Designing a nanobody against a putative Se/S carrier protein-like domain

Our target was a putative Se/S carrier protein-like domain-containing protein, possibly just one domain of it. The site was a mostly helical surface, bordered by loops and a little strand.

The target sequence: MKKEYVLAFSSFYKASYAQEKLAEHGMRAAVRKLPPELMKSCGYALYLVTSSIQSAADILEKNEIDFRGAYEIGDTGGKNVYRRVL

The starting nanobody: QVQLQESGGGLVQPGGSLRLSCAASGFTVSTAFMSWVRQAPGEGREWVSSILGPRATIYYADSVKGRFTIARDNVKNTLYLLMDSLKSDDTAVYYCARPQMRRRREFISWGQGTQVTVSS

Here is the predicted structure of the unmutated complex.
Amino acid sequence: MKKEYVLAFSSFYKASYAQEKLAEHGMRAAVRKLPPELMKSCGYALYLVTSSIQSAADILEKNEIDFRGAYEIGDTGGKNVYRRVL
Amino acid sequence: QVQLQESGGGLVQPGGSLRLSCAASGFTVSTAFMSWVRQAPGEGREWVSSILGPRATIYYADSVKGRFTIARDNVKNTLYLLMDSLKSDDTAVYYCARPQMRRRREFISWGQGTQVTVSS
Repeated sequence: MKKEYVLAFSSFYKASYAQEKLAEHGMRAAVRKLPPELMKSCGYALYLVTSSIQSAADILEKNEIDFRGAYEIGDTGGKNVYRRVL
Repeated sequence: QVQLQESGGGLVQPGGSLRLSCAASGFTVSTAFMSWVRQAPGEGREWVSSILGPRATIYYADSVKGRFTIARDNVKNTLYLLMDSLKSDDTAVYYCARPQMRRRREFISWGQGTQVTVSS
């Protein structure tokens, strides 16, 4: 079952490099600014729909790309809610 | 040896246009992640635009969308920034940048910068 996730990165380059590596493995993702609900400091987000967020994390680890966290996106009353899963 | 050399800056009136160039050596622009970054007087550096890797994915800062175009020429190994509808807020030193990942760390190669001044 596919779910929507946000991976948080400290820089635009890291997020876009991660996007490139995920694309090489057939995982489509989009780079955006980090949503306000997760914005503790300047940051960038990689939005991903997948049945396995762990598979995405494993690809990033193999390519030595650090991220600050992965969040599952839920919807409550028309508002996005974020649950940290990594 | 990675080298980046910007050119094409100058003085222009509001509404005018400029094309900035960044000649690169020591690597291939068409396969690299390349960025333009600017620094206005008294301010920090502000990301402007990027063109990424062989797929040439392009991003722009909101402040320049619809006015600036990033491009590259693989034959000349050169990165470009085409600037239209220039405003006084665009006055800055413009830098060509090449970030790289090395052992989980981001390293950025910078050019010397080229001055763009927009004034009436």

Along a helical stretch, the target presented the aromatic F12, Y13 and Y17 among the polar or charged K14, S16, Q19 and E20. Nearby lay its loop residues E64, I65 and D66. Every structure and outcome here came from a predictive model rather than a measurement, and real binding may differ. Each mutant of the nanobody was made from, and compared with, the best design so far, which I'll call the incumbent.

1. We began with M101→I in CDR3, where the methionine lay against the target's Y13, K14 and Y17. Predicted binding was essentially unchanged, and the starting design stayed. Isoleucine kept those partners and also reached target I65, so one hydrophobic side chain could apparently stand in for another.

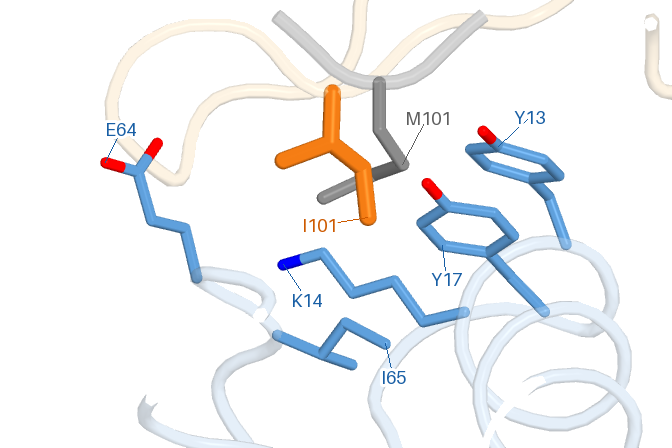
M101→I is shown with the old side chain in gray, the new one in orange, and target Y13, K14, Y17, E64 and I65 in blue. Each close-up shows one of several predicted models, with close polar atoms joined by dashes; the text goes by what most predictions agree on, which may be fewer bonds.

2. Next came P99→I, at a CDR3 proline that rested on target Y13. This was a predicted gain, and the mutant became the incumbent. Isoleucine touched the same tyrosine, while the binder's M101 left it and its Y59 picked up target S16. A larger aliphatic side chain may have covered the ring better, though removing proline's backbone constraint could also have mattered.

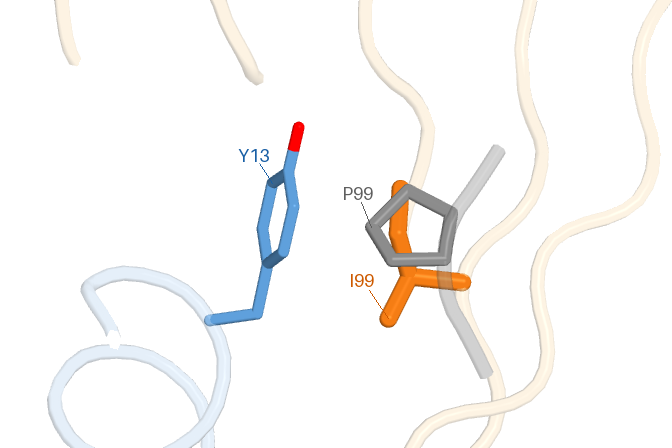
P99→I is shown beside target Y13.

3. In CDR2, L52→Q replaced a leucine that touched target S16 and E20. The modelled interface was about as good as before, so leucine was retained. Glutamine contacted only E20, suggesting that the contact with S16 from this position was dispensable.

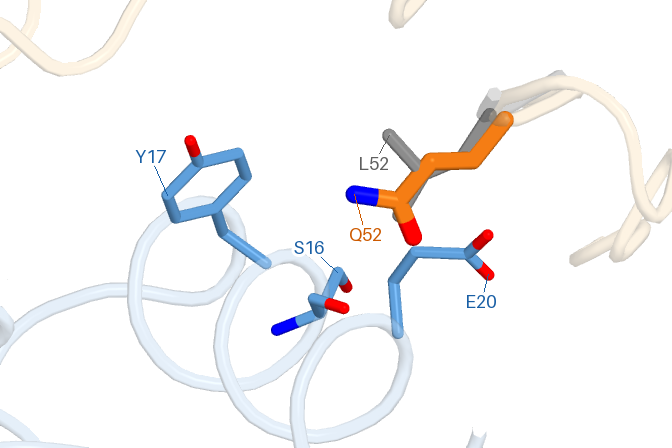
L52→Q is shown with target S16, Y17 and E20.

4. R103→Y altered a CDR3 arginine that merely grazed target E64. It made no appreciable difference to predicted binding and was not kept. Tyrosine was just as peripheral, which probably explained why so different a side chain mattered so little.

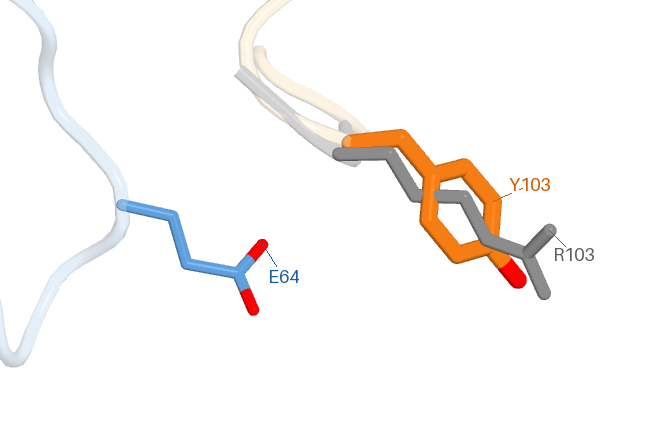
R103→Y is shown near target E64.

5. With M101→F we returned to the methionine, now in contact with target K14 and Y17. The prediction came out level, and the incumbent stood. Phenylalanine added target Y13 to those contacts. There seemed to be room for a ring here, but no particular reward for one.

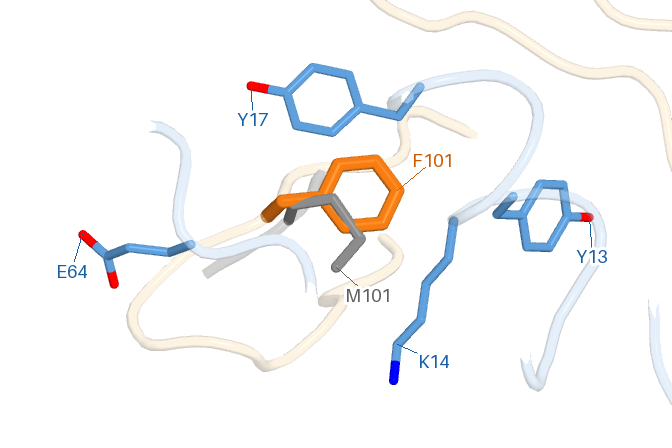
M101→F is shown among target Y13, K14, Y17 and E64.

6. Y59→K changed a CDR2 tyrosine that lay across target F12, S16, Q19 and V31 and hydrogen-bonded to Q19. Predicted binding improved, giving us a new incumbent. Lysine kept the S16 contact and the bond to Q19 but let go of F12 and V31. Elsewhere, binder M101 regained target Y13, and binder R104 stopped packing against target E64. A positive charge may have suited a surface with acidic residues nearby, but the contacts alone did not explain the gain.

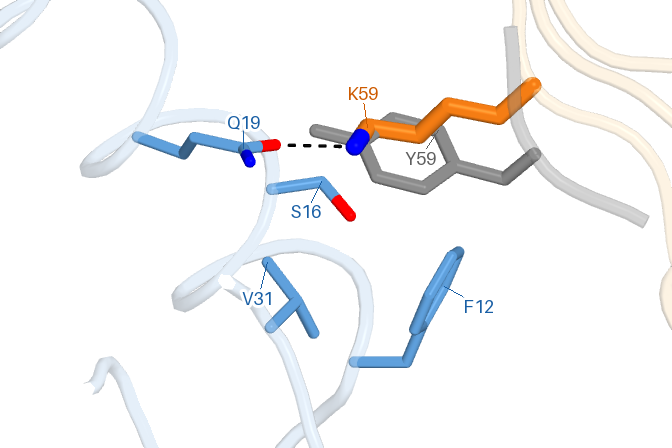
Y59→K is shown with target F12, S16, Q19 and V31.

7. L52→V/K59→Q combined mutations at the leucine touching target E20 and at the lysine engaging target S16 and Q19. This mutant was a poorer predicted binder and was dropped. Valine still touched E20, and glutamine hydrogen-bonded to S16 and Q19 while recovering target F12 and V31. However, binder M101 lost target Y13, and binder R103 lost its backbone hydrogen bond to target E64. Those losses or the missing charge might have been responsible, but neither mutation was tested alone.

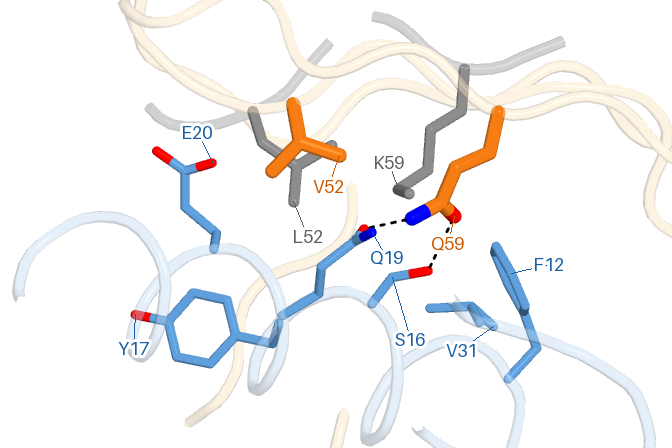
L52→V/K59→Q is shown with target F12, S16, Y17, Q19, E20 and V31.

8. I99→A replaced the isoleucine lying on target Y13. The result was a large predicted loss, and isoleucine stayed. The model could no longer place the nanobody reliably. With isoleucine ahead of proline and alanine far behind, the likely need was enough nonpolar surface to cover the tyrosine.

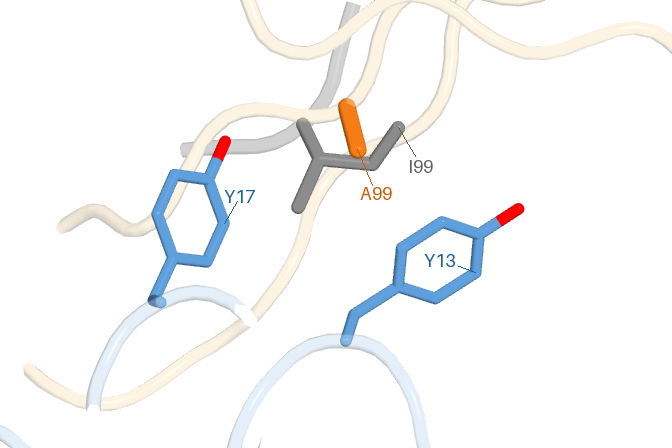
I99→A is shown beside target Y13 and Y17.

9. Then came L52→H/R103→H/E106→F. The leucine had touched target E20, the arginine's backbone had bonded to target E64, and the CDR3 glutamate had hydrogen-bonded to target S11 while leaning on Y13. Predicted binding was sharply reduced, and the incumbent remained. No trustworthy arrangement of the complex emerged, so the loss could not be traced to any one mutation.

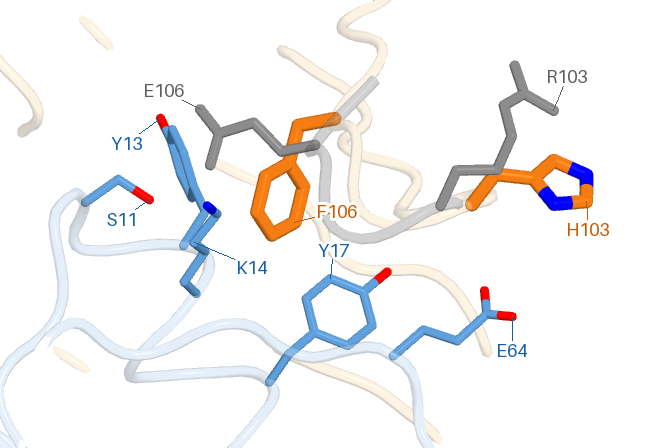
R103→H/E106→F is shown with target S11, Y13, K14, Y17 and E64.

10. E106→I changed only that glutamate, the partner of target S11 and Y13. We saw neither a predicted gain nor a loss, and glutamate was carried forward. Isoleucine gave up the hydrogen bond and sat against target Y13 and K14. Binder M101 traded target Y13 for I65, while binder R104 gained a backbone bond to target K14 and contact with E64. The bond to S11 thus seemed replaceable, perhaps offset by these new contacts.

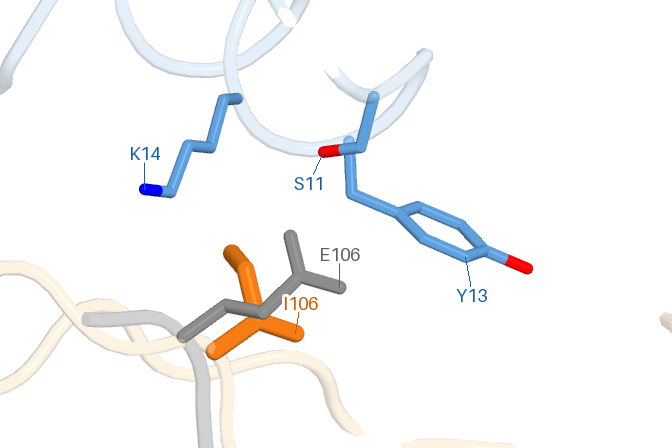
E106→I is shown with target S11, Y13 and K14.

11. R104→N replaced a CDR3 arginine that formed a salt bridge with target E61 and rested against D66. The modelled interface deteriorated, so arginine was kept. Asparagine hydrogen-bonded to both the side chain and backbone of D66, and binder R55 and K59 reached target A23 and F12, respectively. These additions may not have repaid the loss of the salt bridge and of binder M101's contact with target Y13.

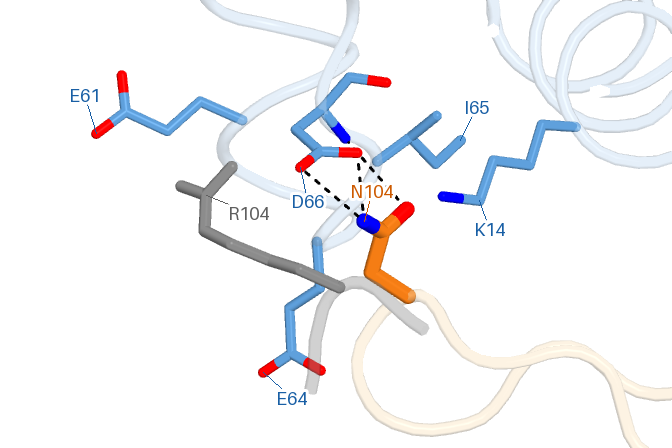
R104→N is shown with target K14, E61, E64, I65 and D66.

12. In M101→S, serine took the place of the methionine spanning target Y13, K14 and Y17. This was a much poorer predicted binder, and it was set aside. The model found no convincing way to dock it. Since methionine, isoleucine and phenylalanine had all served, serine was probably too small or too polar for this aromatic patch.

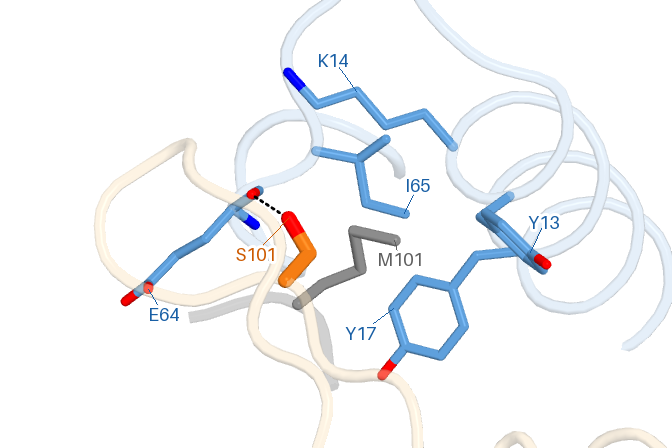
M101→S is shown among target Y13, K14, Y17, E64 and I65.

13. F33→S took us to CDR1, where the phenylalanine sat against target Y13, S16 and Y17. Predicted binding fell steeply, and the incumbent held. There was no dependable complex to inspect, but the ring had presumably supplied a broad nonpolar contact with the helix that serine could not.

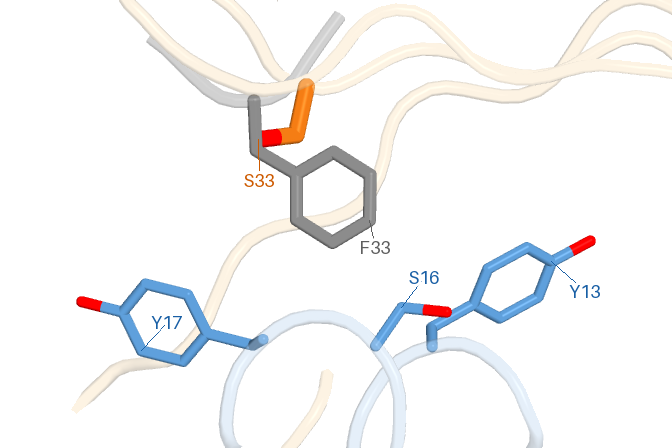
F33→S is shown with target Y13, S16 and Y17.

14. L52→G/R55→V/M101→K involved both CDR2 and CDR3. The leucine and arginine had contacted target E20, the arginine through a salt bridge, and the methionine had covered target Y13, K14 and Y17. A large predicted loss followed, and none of the mutations was kept. The nanobody's position became uncertain. Removing the salt bridge and putting a positive charge beside target K14 were both plausible causes, as was losing the leucine.

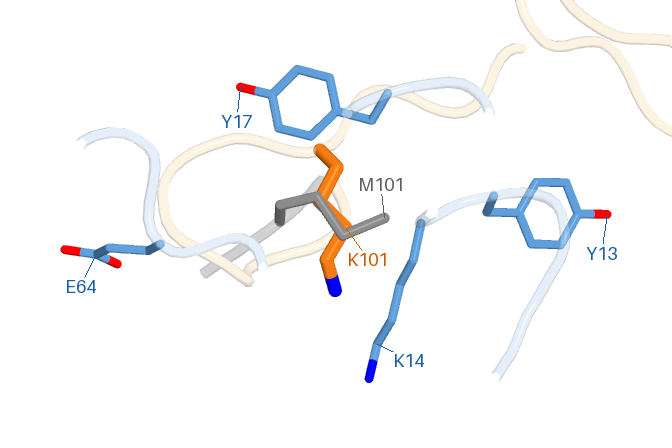
M101→K is shown with target Y13, K14, Y17 and E64.

15. M101→I/F107→H changed the methionine on target Y13, K14 and Y17, along with a CDR3 phenylalanine that had no consistent target partner. The modelled interface improved, and this mutant took over as incumbent. Isoleucine touched K14 and Y17, while histidine made no lasting contact. Binder K59 gained target F12, and binder R104 gained a backbone bond to target K14. Because M101→I alone had been neutral in the starting design, histidine may have helped indirectly through the loop's shape, but the background had changed too.

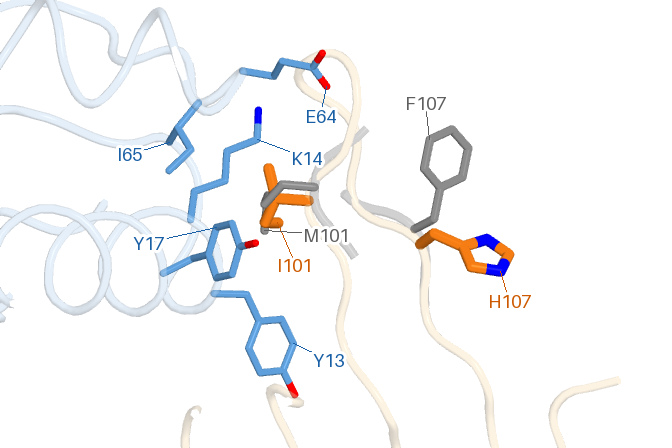
M101→I/F107→H is shown with target Y13, K14, Y17, E64 and I65.

16. R104→N came up again. In this incumbent, the arginine made backbone hydrogen bonds to target K14 and E64 and touched D66. Predicted binding was about the same, and arginine stayed. Asparagine preserved those contacts and added a bond to the backbone of D66. This time there was no salt bridge with target E61 to lose, which may be why the same mutation fared differently.

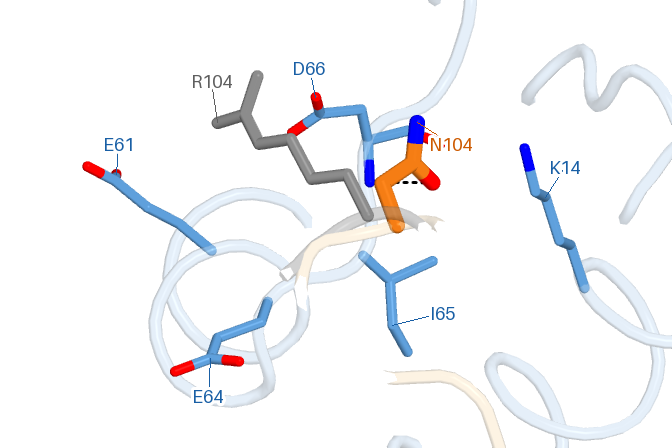
R104→N is shown beside target K14, E61, E64, I65 and D66.

17. F33→Y/R55→N/T57→H altered the ring lying on target Y13, S16 and Y17, together with the CDR2 residues that held target E20 by a salt bridge and a hydrogen bond. The modelled interface deteriorated badly, and the mutant was discarded. Tyrosine kept the ring's partners, and histidine bonded to E20 while contacting it and target Q19. Asparagine, though, only brushed target E20 and E24, and binder I101 lost target K14. The missing salt bridge was a reasonable suspect, although the other mutations could have contributed.

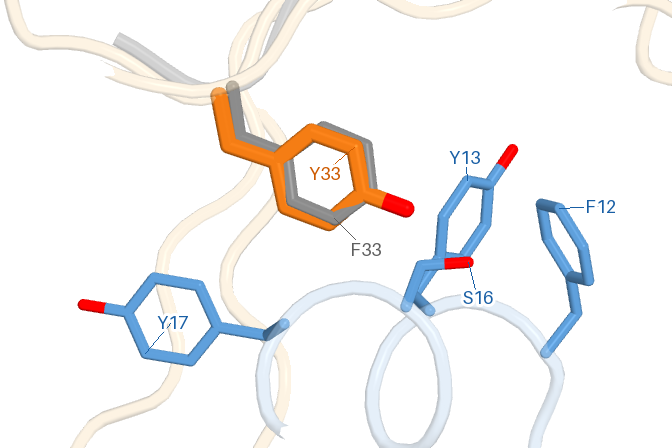
F33→Y is shown with target F12, Y13, S16 and Y17.

18. In G53→L/E106→Y, the CDR2 glycine had scarcely reached target E20, while the glutamate had bonded to target S11 and touched Y13 and K14. Predicted binding was greatly reduced, leaving the incumbent in place. Leucine only skimmed target E20 and E24, and tyrosine lay against S11, Y13 and K14 without the hydrogen bond. Binder P54 and R55 gained contacts around target E20, but binder W47 lost target Y13, and binder K59 lost target F12 and S16. Added bulk at either position may have shifted the nanobody on the helix.

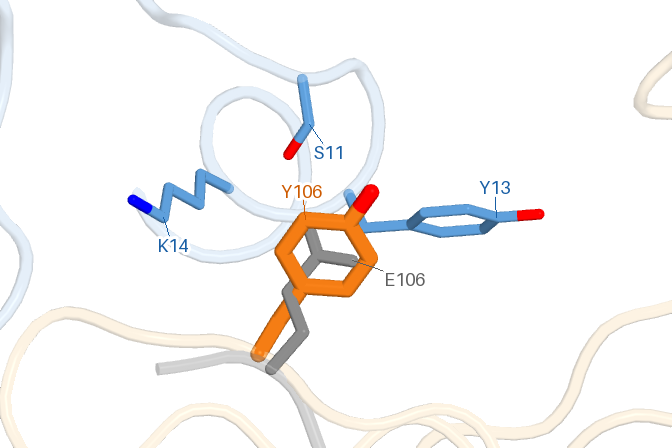
E106→Y is shown with target S11, Y13 and K14.

19. L52→I/I58→T/R103→G changed the leucine on target S16 and E20, a CDR2 isoleucine without a regular target contact, and the arginine whose backbone bonded to target E64. This was a better predicted binder and became the incumbent. I52 kept the leucine's partners, T58 still had none, and G103 bonded backbone to backbone with E64. Binder R55 settled against target E20 and A23, and binder I101 reached target Y13. Meanwhile, binder K59 lost target F12, and binder R104 lost its backbone bond to E64. Glycine's flexibility may have eased the loop's fit, but no single mutation could be credited.

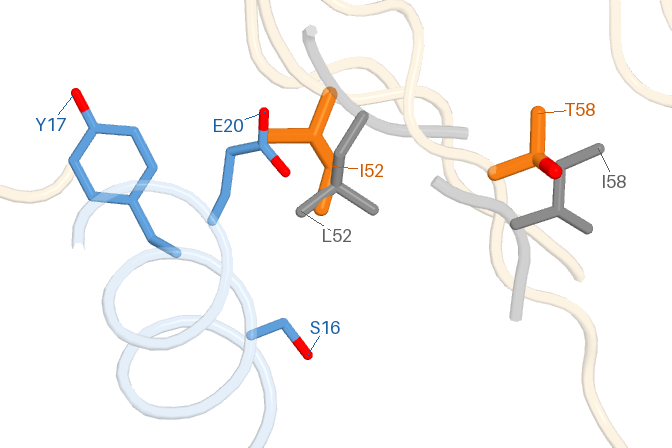
L52→I/I58→T is shown with target S16, Y17 and E20.

That mutant was the best design overall. Carrying L52→I/I58→T/Y59→K/P99→I/M101→I/R103→G/F107→H, it was a far better predicted binder than the starting nanobody, and its interface was modelled with confidence.

The final sequence: QVQLQESGGGLVQPGGSLRLSCAASGFTVSTAFMSWVRQAPGEGREWVSSIIGPRATTKYADSVKGRFTIARDNVKNTLYLLMDSLKSDDTAVYYCARIQIRGRREHISWGQGTQVTVSS

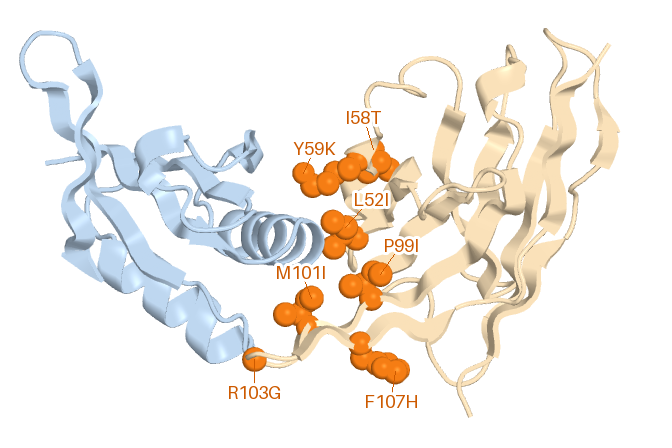
The whole final complex is shown with the target in pale blue, the binder in pale orange, and the side chains that differ from the start as orange spheres.

So what did this target want from a binder? Above all, the predictions favored hydrophobic cover for its Y13 and Y17: phenylalanine at binder position 33, isoleucine at 99, and a substantial nonpolar side chain at 101, where methionine, isoleucine and phenylalanine were comparable. The binder's W47 and I108 also touched target Y13, though neither was varied.

Around that core, the predictions favored polar partners. Lysine at binder position 59 bonded to target Q19, while binder R55 and T57 held target E20, although those two were changed only alongside other mutations. Binder positions 103 and 104 ultimately worked through backbone hydrogen bonds, with arginine at 104 apparently mattering when it reached target E61. Binder position 106 accepted glutamate or isoleucine, and 52 accepted leucine, glutamine or, in combination, isoleucine.

The clearest thing to avoid was a small side chain at binder position 33, 99 or 101. Mutants that removed R55 or put an aromatic ring at 106 also suffered large predicted losses, though those mutations were never isolated. Extra contacts alone did not reliably bring a predicted gain, and the favored designs kept the target's tyrosines covered and its neighboring polar groups paired.